# Substitutions in a minibinder against coiled-coil domain-containing protein 167

The target was coiled-coil domain-containing protein 167 from Panpulmonata, and the binder was a 92-residue design with two helices. All structures and binding effects here were computed, and would take experiments to confirm.

Target sequence: MKTIVTESKSITWIQYFCVQIEDLEKSVAKCEERLDVIERLQRLTMMTHEERSELKQEKKLLEQTLVDNRKQLKSLRWENGKSMIISVMILGVLYAGWMMYS

Starting design: GKEKKEKKKKIIITILQILQRILNARLKQMQKELERLIKRLKKILKKGGGSPRTARRIKNLIDEIQQVIMQIMFLIMTLILADIIIEIIESD

The predicted pose of the binder on its target:
Amino acid sequence: MKTIVTESKSITWIQYFCVQIEDLEKSVAKCEERLDVIERLQRLTMMTHEERSELKQEKKLLEQTLVDNRKQLKSLRWENGKSMIISVMILGVLYAGWMMYS
Amino acid sequence: GKEKKEKKKKIIITILQILQRILNARLKQMQKELERLIKRLKKILKKGGGSPRTARRIKNLIDEIQQVIMQIMFLIMTLILADIIIEIIESD
């Protein structure tokens, strides 16, 4: 009972992290797509100073959002790495325990 | 004695098998993540462009792919190690 509940909780946490990573990837893709549009507009269209200033400000905000999302992705992937190291430690403890007490 | 050892053996193998199932679930999700990253890299390369922003995007994406590949390789090695440990304990 307790062991099955622990396994289910662990798998649920993995799925939660993977959804968060996928959502961040989608946000990055959306930001990059909008930046591509803005850059084409700046090159092909004659604009007023106010219009150019508004696009420049949006570009700045999108670039900041990309930095933030990439930081968050790196952090989430680092959390995965820590979890994997813990798994190896668990293997080591179980094996050492068996060798010492068998 | 002998009955107690077989009971402990079964418990440890069960714990190892649960860990294996958890690691397999993570491996599956990391493989999906790698597929998404590679698809995204292919799109950027197909589109072309030599702008500094495009170069930065490719570099960042390659770094992400490298990190995910390293984690996948680590998972596979950990799963193989768990299999080896189970076999050692079963043969004991």

Residues below belong to the binder unless labelled as the target's.

The starting design lay along the target's helices, covering a hydrophobic stretch at one end. Met30, Phe74 and Leu75 gathered around target Met84, while Leu19, Leu81, Ala82 and Ile85 met target Leu91. Leu16 rested on target Leu94, and both ends of the binder chain reached target Trp98.

Elsewhere the interface was more polar. Glu33 and Glu64 formed salt bridges with target Arg77, Arg21 with target Glu7, and Arg36 with target Glu25. Arg53 and Arg57 faced an acidic patch made of target Glu32, Asp36 and Glu39.

## Step 1: Positions 36, 75 and 89

With tyrosine in place of Arg36, isoleucine in place of Leu75 and tryptophan in place of Ile89, predicted binding went down sharply. Tyr36 touched target Glu25 but could not replace arginine's salt bridge, and Ile75 stayed on target Met84. Trp89 reached target Tyr95 as well as Trp98, yet Lys5 and Lys9 came away from that target tryptophan and Leu16 left target Leu94. Lost charge pairing and crowding at the tip may both have contributed.

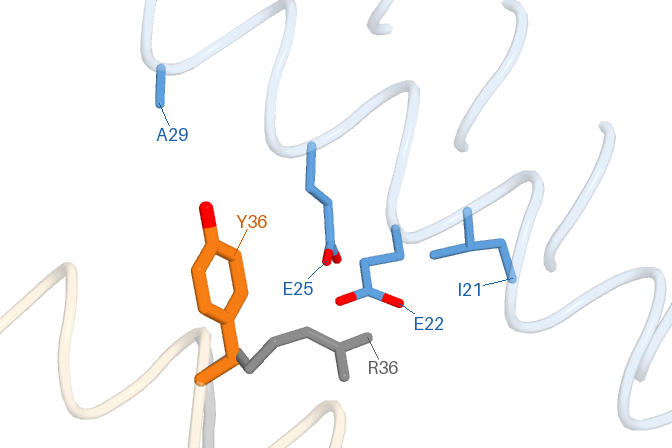
Tyrosine (orange) in place of Arg36 (gray), with target Ile21, Glu22, Glu25 and Ala29 (blue). The close-ups each come from a single predicted structure, whose polar contacts are dashed; the discussion ignores those that don't recur across predictions.

## Step 2: Positions 40, 50 and 74

Glutamate in place of Arg40, asparagine in place of Gly50 and leucine in place of Phe74 made predicted binding much weaker, and the binder could not be placed reliably. Phe74 had spanned target Met84, Ile85 and Val88, whereas Arg40 only grazed the target and Gly50 sat in a loop without steady contact. A smaller hydrophobic side chain or a new negative charge near target Glu25 could have been costly.

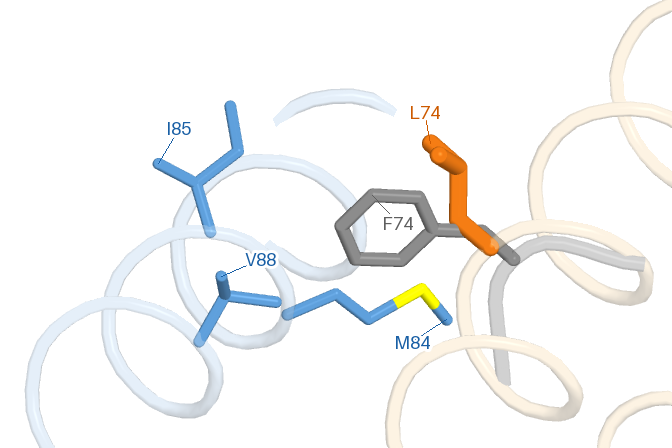
Leucine in place of Phe74, overlaid on the earlier pose, with target Met84, Ile85 and Val88.

## Step 3: Position 68

With glutamate in place of Val68, the modelled interface was likely far worse than that of the running best. Valine had lain against target Arg77, and glutamate added a salt bridge to it. However, the binder shifted: Glu33 lost its own bridge to that arginine, Gln71 lost its hydrogen bond to the arginine's backbone, and Arg26 left target Ile14. The added acid appeared to compete for a partner that was already engaged.

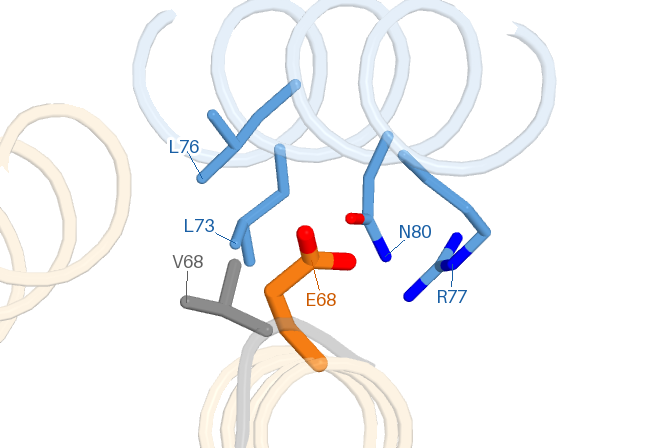
Glutamate in place of Val68, with the old binder overlaid on the new pose beside target Leu73, Leu76, Arg77 and Asn80.

## Step 4: Position 53

Predicted binding fell steeply with glutamine in place of Arg53, and no dependable binding mode emerged. Arginine had touched target Leu35 and formed salt bridges with target Asp36 and Glu39. Glutamine is shorter and neutral, so this lone substitution suggested that the acidic patch needed a long, positive partner here.

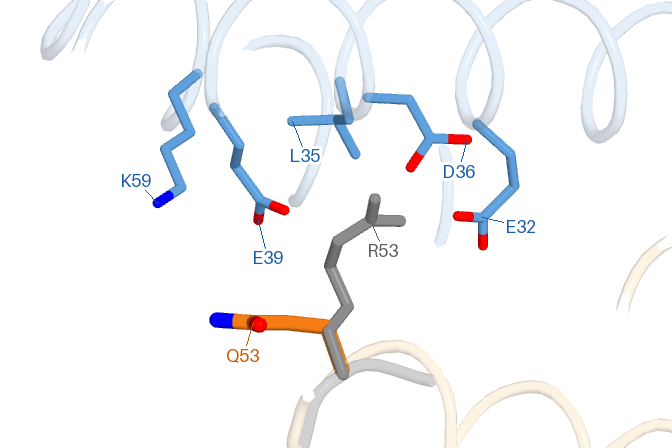
Glutamine in place of Arg53, overlaid on the earlier pose, with target Glu32, Leu35, Asp36 and Glu39.

## Step 5: Positions 18, 67 and 85

Alanine in place of Ile18, glutamate in place of Gln67 and valine in place of Ile85 made no clear difference to predicted binding, and were not kept. Ala18 largely gave up contact with target Thr3 and Glu7, while Glu67 stayed against target Arg77. Val85 held target Tyr95 but no longer reached target Leu91. Either the lost packing mattered little or other changes offset it, such as Leu19 meeting target Ser87.

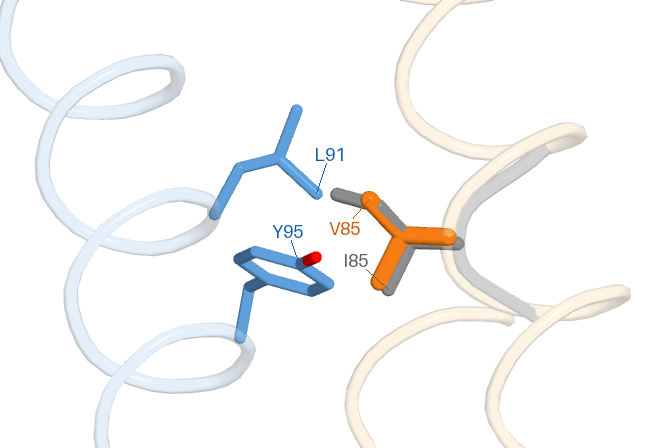
Valine in place of Ile85, with target Leu91 and Tyr95.

## Step 6: Positions 33, 47 and 81

With lysine in place of Glu33, glutamine in place of Lys47 and asparagine in place of Leu81, the computed interface was likely much poorer than that of the running best. Its geometry was uncertain. Gln47 removed a like charge near target Arg40, but Lys33 reversed the charge that had paired with target Arg77, and Asn81 put a polar group where leucine had met target Leu91. Either could have outweighed that relief.

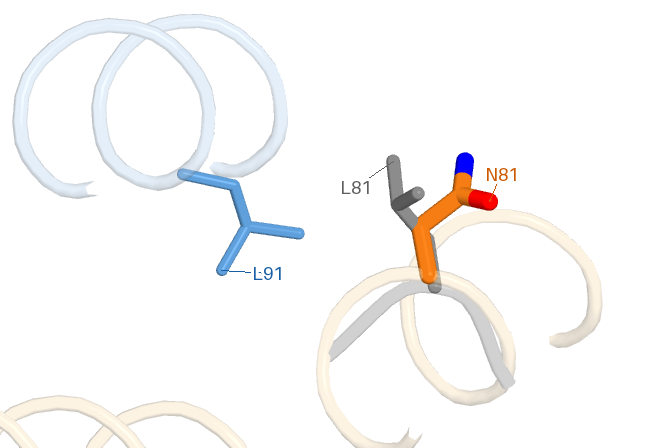
Asparagine in place of Leu81, overlaid on the earlier pose, with target Leu91.

## Step 7: Positions 33, 36 and 75

With leucine in place of both Glu33 and Arg36, and isoleucine in place of Leu75, expected binding dropped a long way. The new side chains still touched target Ile21, Glu22 and Met84, respectively, but the old salt bridges to target Arg77 and Glu25 were gone. Gln67 and Gln71 also lost their hold on target Arg77. Hydrophobic contact seemed a poor exchange for this polar network, even though Arg40 picked up a bridge to target Glu25.

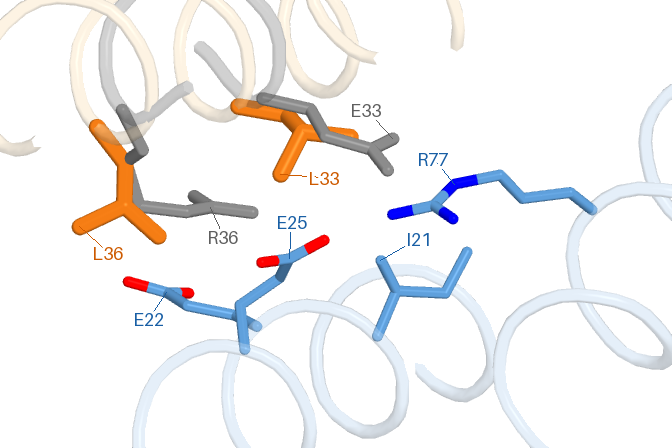
Leucines in place of Glu33 and Arg36, with target Ile21, Glu22, Glu25 and Arg77.

## Step 8: Positions 21, 37 and 89

Lysine in place of Arg21, arginine in place of Leu37 and leucine in place of Ile89 made modelled binding far weaker, leaving the binder's position unresolved. Arg21 had paired with target Glu7 and Ile89 had touched target Trp98, and both replacements were conservative. Arg37 brought positive charge near target Arg77, a plausible source of trouble that was not tested alone.

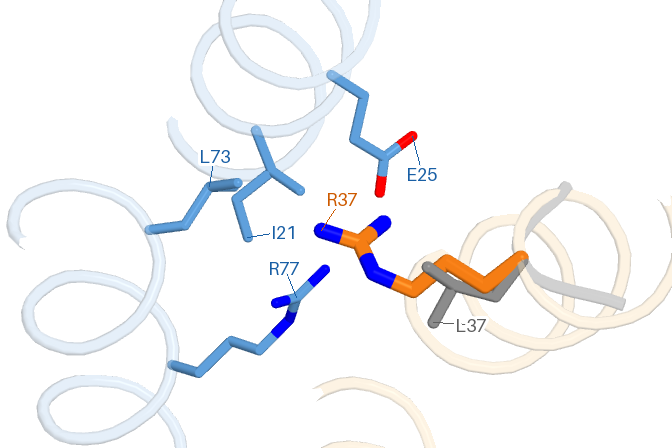
Arginine in place of Leu37, overlaid on the earlier pose, with target Ile21, Glu25, Leu73 and Arg77.

## Step 9: Position 16

The predicted interface with lysine in place of Leu16 was likely far worse than that of the running best, and no reliable arrangement was found. Leucine had rested against target Leu94. Lysine would carry a charge into this hydrophobic stretch, where shedding its surrounding water was probably too costly.

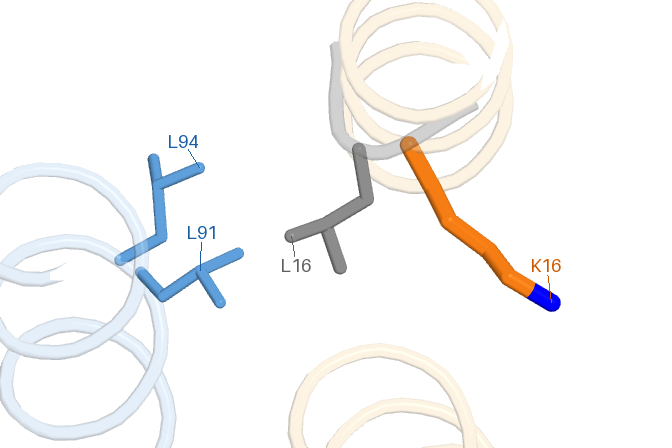
Lysine in place of Leu16, overlaid on the earlier pose, with target Leu91 and Leu94.

## Step 10: Positions 29, 33 and 92

With tyrosine in place of Gln29, methionine in place of Glu33 and leucine in place of Asp92, computed binding went down. Tyr29 remained on target Cys18, and Met33 touched target Ile21 and Arg77 without the former salt bridge. Leu92 lost aspartate's hydrogen bond to target Trp98 and scarcely reached the ring. These losses apparently outweighed a new hydrogen bond from Gln71 to target Asn80.

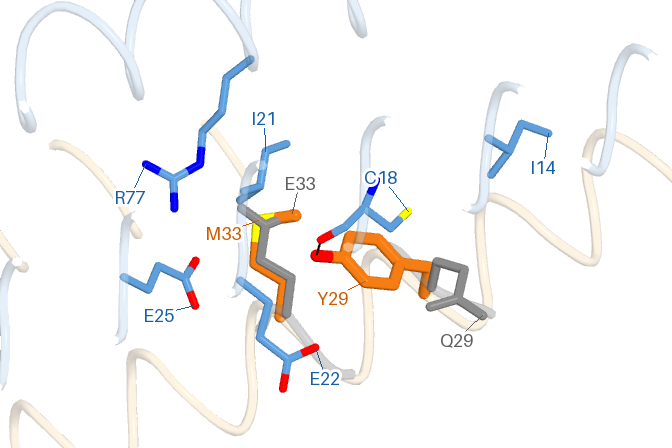
Tyrosine in place of Gln29 and methionine in place of Glu33, with target Ile14, Cys18, Ile21 and Arg77.

## Step 11: Positions 18, 29 and 74

Alanine in place of Ile18, asparagine in place of Gln29 and leucine in place of Phe74 made predicted binding much weaker, with no settled placement. Each shrank a side chain that had touched the target, at its Thr3, Cys18 and Met84 respectively. Ala18 had been tolerated in step 5, whereas Leu74 had also featured in the loss at step 2. That cast suspicion on removing the aromatic ring, without clearing Asn29.

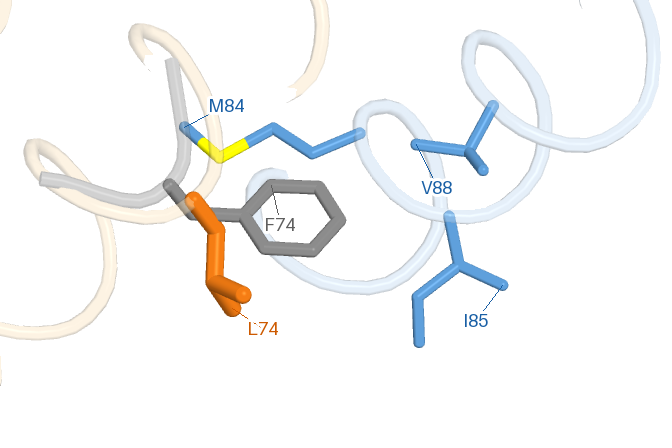
Leucine in place of Phe74, superimposed on the earlier pose beside target Met84, Ile85 and Val88.

## Step 12: Positions 21, 53 and 75

With lysine in place of Arg21, glutamine in place of Arg53 and arginine in place of Leu75, the modelled interface was likely much worse than that of the running best. The complex was poorly defined. Gln53 again removed a partner of the target's acidic patch, which alone had caused a large loss in step 4. Any further cost of Lys21 near target Glu7, or of a charge beside target Met84, could not be separated out.

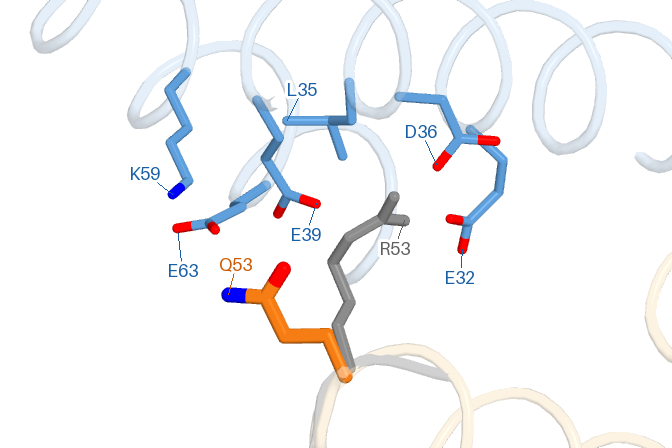
Glutamine in place of Arg53, overlaid on the earlier pose, with target Glu32, Asp36, Glu39 and Glu63.

## Step 13: Positions 57, 74 and 75

With tyrosine in place of Arg57, leucine in place of Phe74 and isoleucine in place of Leu75, predicted binding fell sharply, and the binder had no trustworthy position. Arg57 had bridged to target Glu32 and Asp36, while the other two residues had covered target Met84. Leu74 and Ile75 had each appeared in earlier losses, so disturbed packing around that methionine was one possible cause.

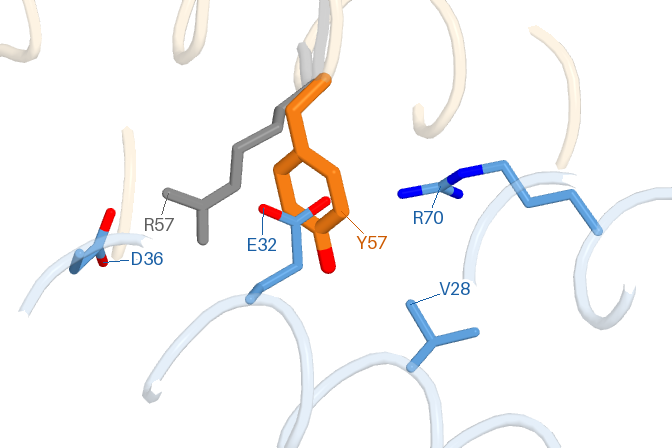
Tyrosine in place of Arg57, overlaid on the earlier pose, with target Val28, Glu32, Asp36 and Arg70.

## Step 14: Positions 16, 26 and 60

Alanine in place of Leu16, glutamine in place of Arg26 and tryptophan in place of Asn60 made predicted binding stronger, and all three entered the running best. Asn60 had hardly reached target Arg70, whereas Trp60 lay against it, offering the broad aromatic surface that often suits arginine. Gln26 gave up packing on target Ile14 and Met84 and hydrogen bonds to target Asn80 and Ser83.

Ala16 only brushed target Leu94, but Ile12 took up that contact and Leu19 gained target Ser87 and Ile90. Unlike the lysine of step 9, a small nonpolar residue may have let its neighbours settle closer. No substitution could be credited individually.

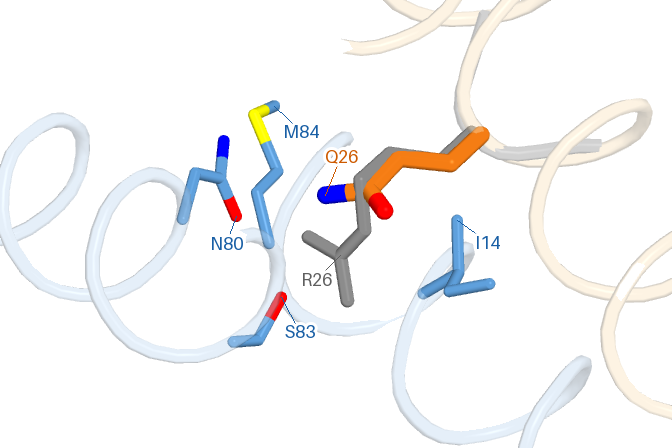
Glutamine in place of Arg26, with target Ile14, Asn80, Ser83 and Met84.

## Step 15: Position 71

With leucine in place of Gln71, the computed interface was likely about equal to that of the running best, so glutamine stayed. Leucine kept contact with target Met84 and exchanged the backbone hydrogen bond to target Arg77 for packing. Gln26 gained hydrogen bonds to target Asn80 and Ser83, while Phe74 left target Val88. The gains and losses seemed to cancel.

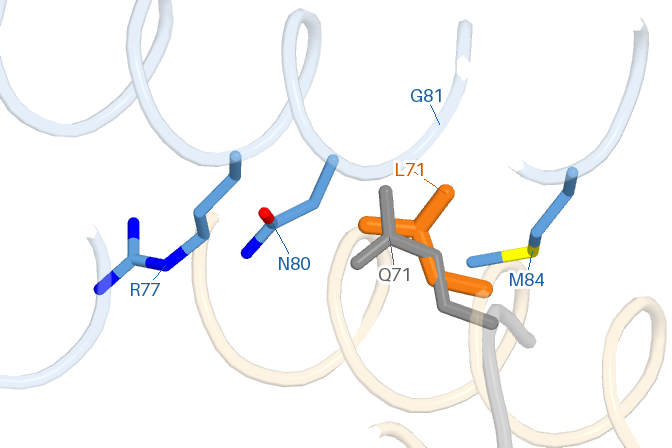
Leucine in place of Gln71, with target Arg77, Asn80, Gly81 and Met84.

## Step 16: Position 57

With tyrosine in place of Arg57, predicted binding went up, and the substitution was carried forward. In the running best, Arg57 had touched target Glu32 without its original salt bridges, so tyrosine could keep that contact with apparently little to lose. Arg36 gained a bridge to target Glu22, Glu33 regained target Ile21 and Leu37 met target Glu25, although Arg53 lost its bridge to target Asp36.

The benefit may have come from better seating of the first helix. Step 13 had included the same tyrosine with different companions and on a different background, showing how little a combined loss can say about one member.

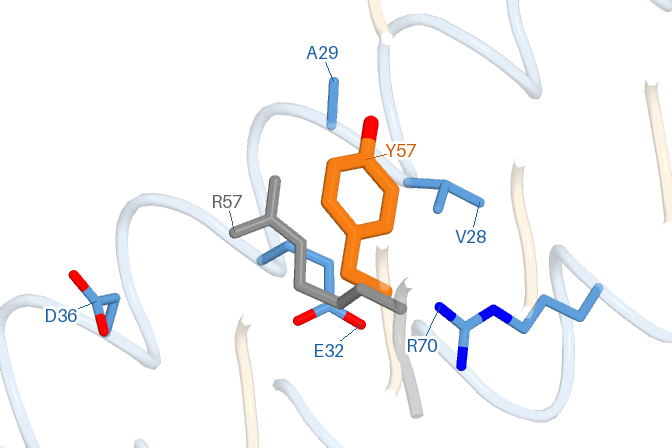
Tyrosine in place of Arg57, with target Val28, Ala29, Glu32, Asp36 and Arg70.

## Step 17: Positions 29, 57 and 75

Asparagine in place of Gln29, leucine in place of Tyr57 and arginine in place of Leu75 made expected binding far weaker, and no convincing complex emerged. Gln29 had touched target Ile14 and Cys18, Tyr57 target Glu32, and Leu75 target Met84. Shorter reach, loss of the ring or a charge in the hydrophobic cluster could each have contributed.

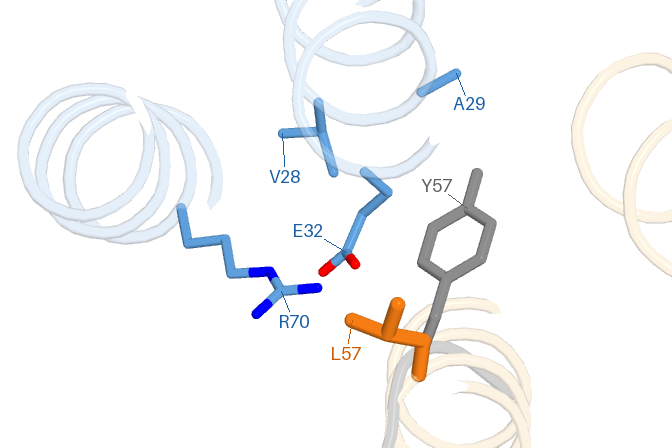
Leucine in place of Tyr57, overlaid on the earlier pose, with target Val28, Ala29, Glu32 and Arg70.

## The final design

The overall best came from step 16 and was predicted to bind better than the start, with a confidently modelled interface. It carried alanine in place of Leu16, glutamine in place of Arg26, tyrosine in place of Arg57 and tryptophan in place of Asn60.

Final sequence: GKEKKEKKKKIIITIAQILQRILNAQLKQMQKELERLIKRLKKILKKGGGSPRTARYIKWLIDEIQQVIMQIMFLIMTLILADIIIEIIESD

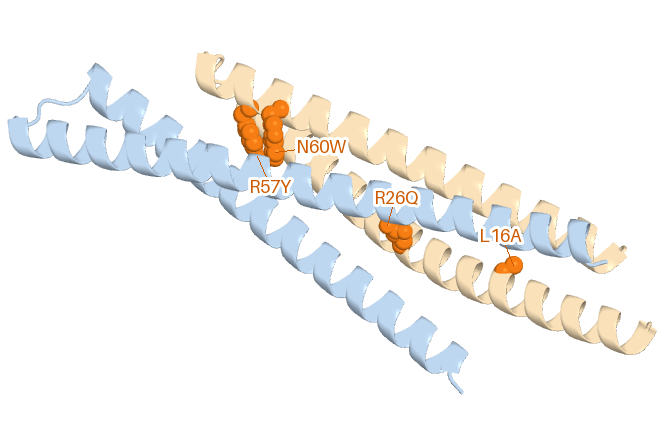
The final complex, with the target pale blue, the binder pale orange and the side chains that differ from the start as orange spheres.

## What this target wants from a binder

At the acidic end, the predictions favored arginine at position 53, which finally paired with target Glu32, Glu39 and Glu63. Nearby they favored aromatic residues: Tyr57 against target Glu32, and Trp60 against target Val28, Arg70 and Leu73, though the tryptophan was only tested in combination.

In the middle, they favored keeping Glu33 and Glu64 around target Arg77, and Arg36 opposite target Glu22 and Glu25. Every variant replacing Glu33 or Arg36 fared worse, always alongside other substitutions. Position 71 accepted glutamine or leucine.

Along the hydrophobic stretch, the favored designs kept Phe74 and Leu75 on target Met84, Leu81 on target Leu91 and Ile89 on target Trp98, again on evidence from combined substitutions. Smaller nonpolar residues were tolerated at positions 16, 18 and 85.

The clearest changes to avoid, each predicted to weaken binding greatly on its own, were lysine at position 16, glutamine at position 53 and an extra acid at position 68, whose new salt bridge came at the expense of the existing network.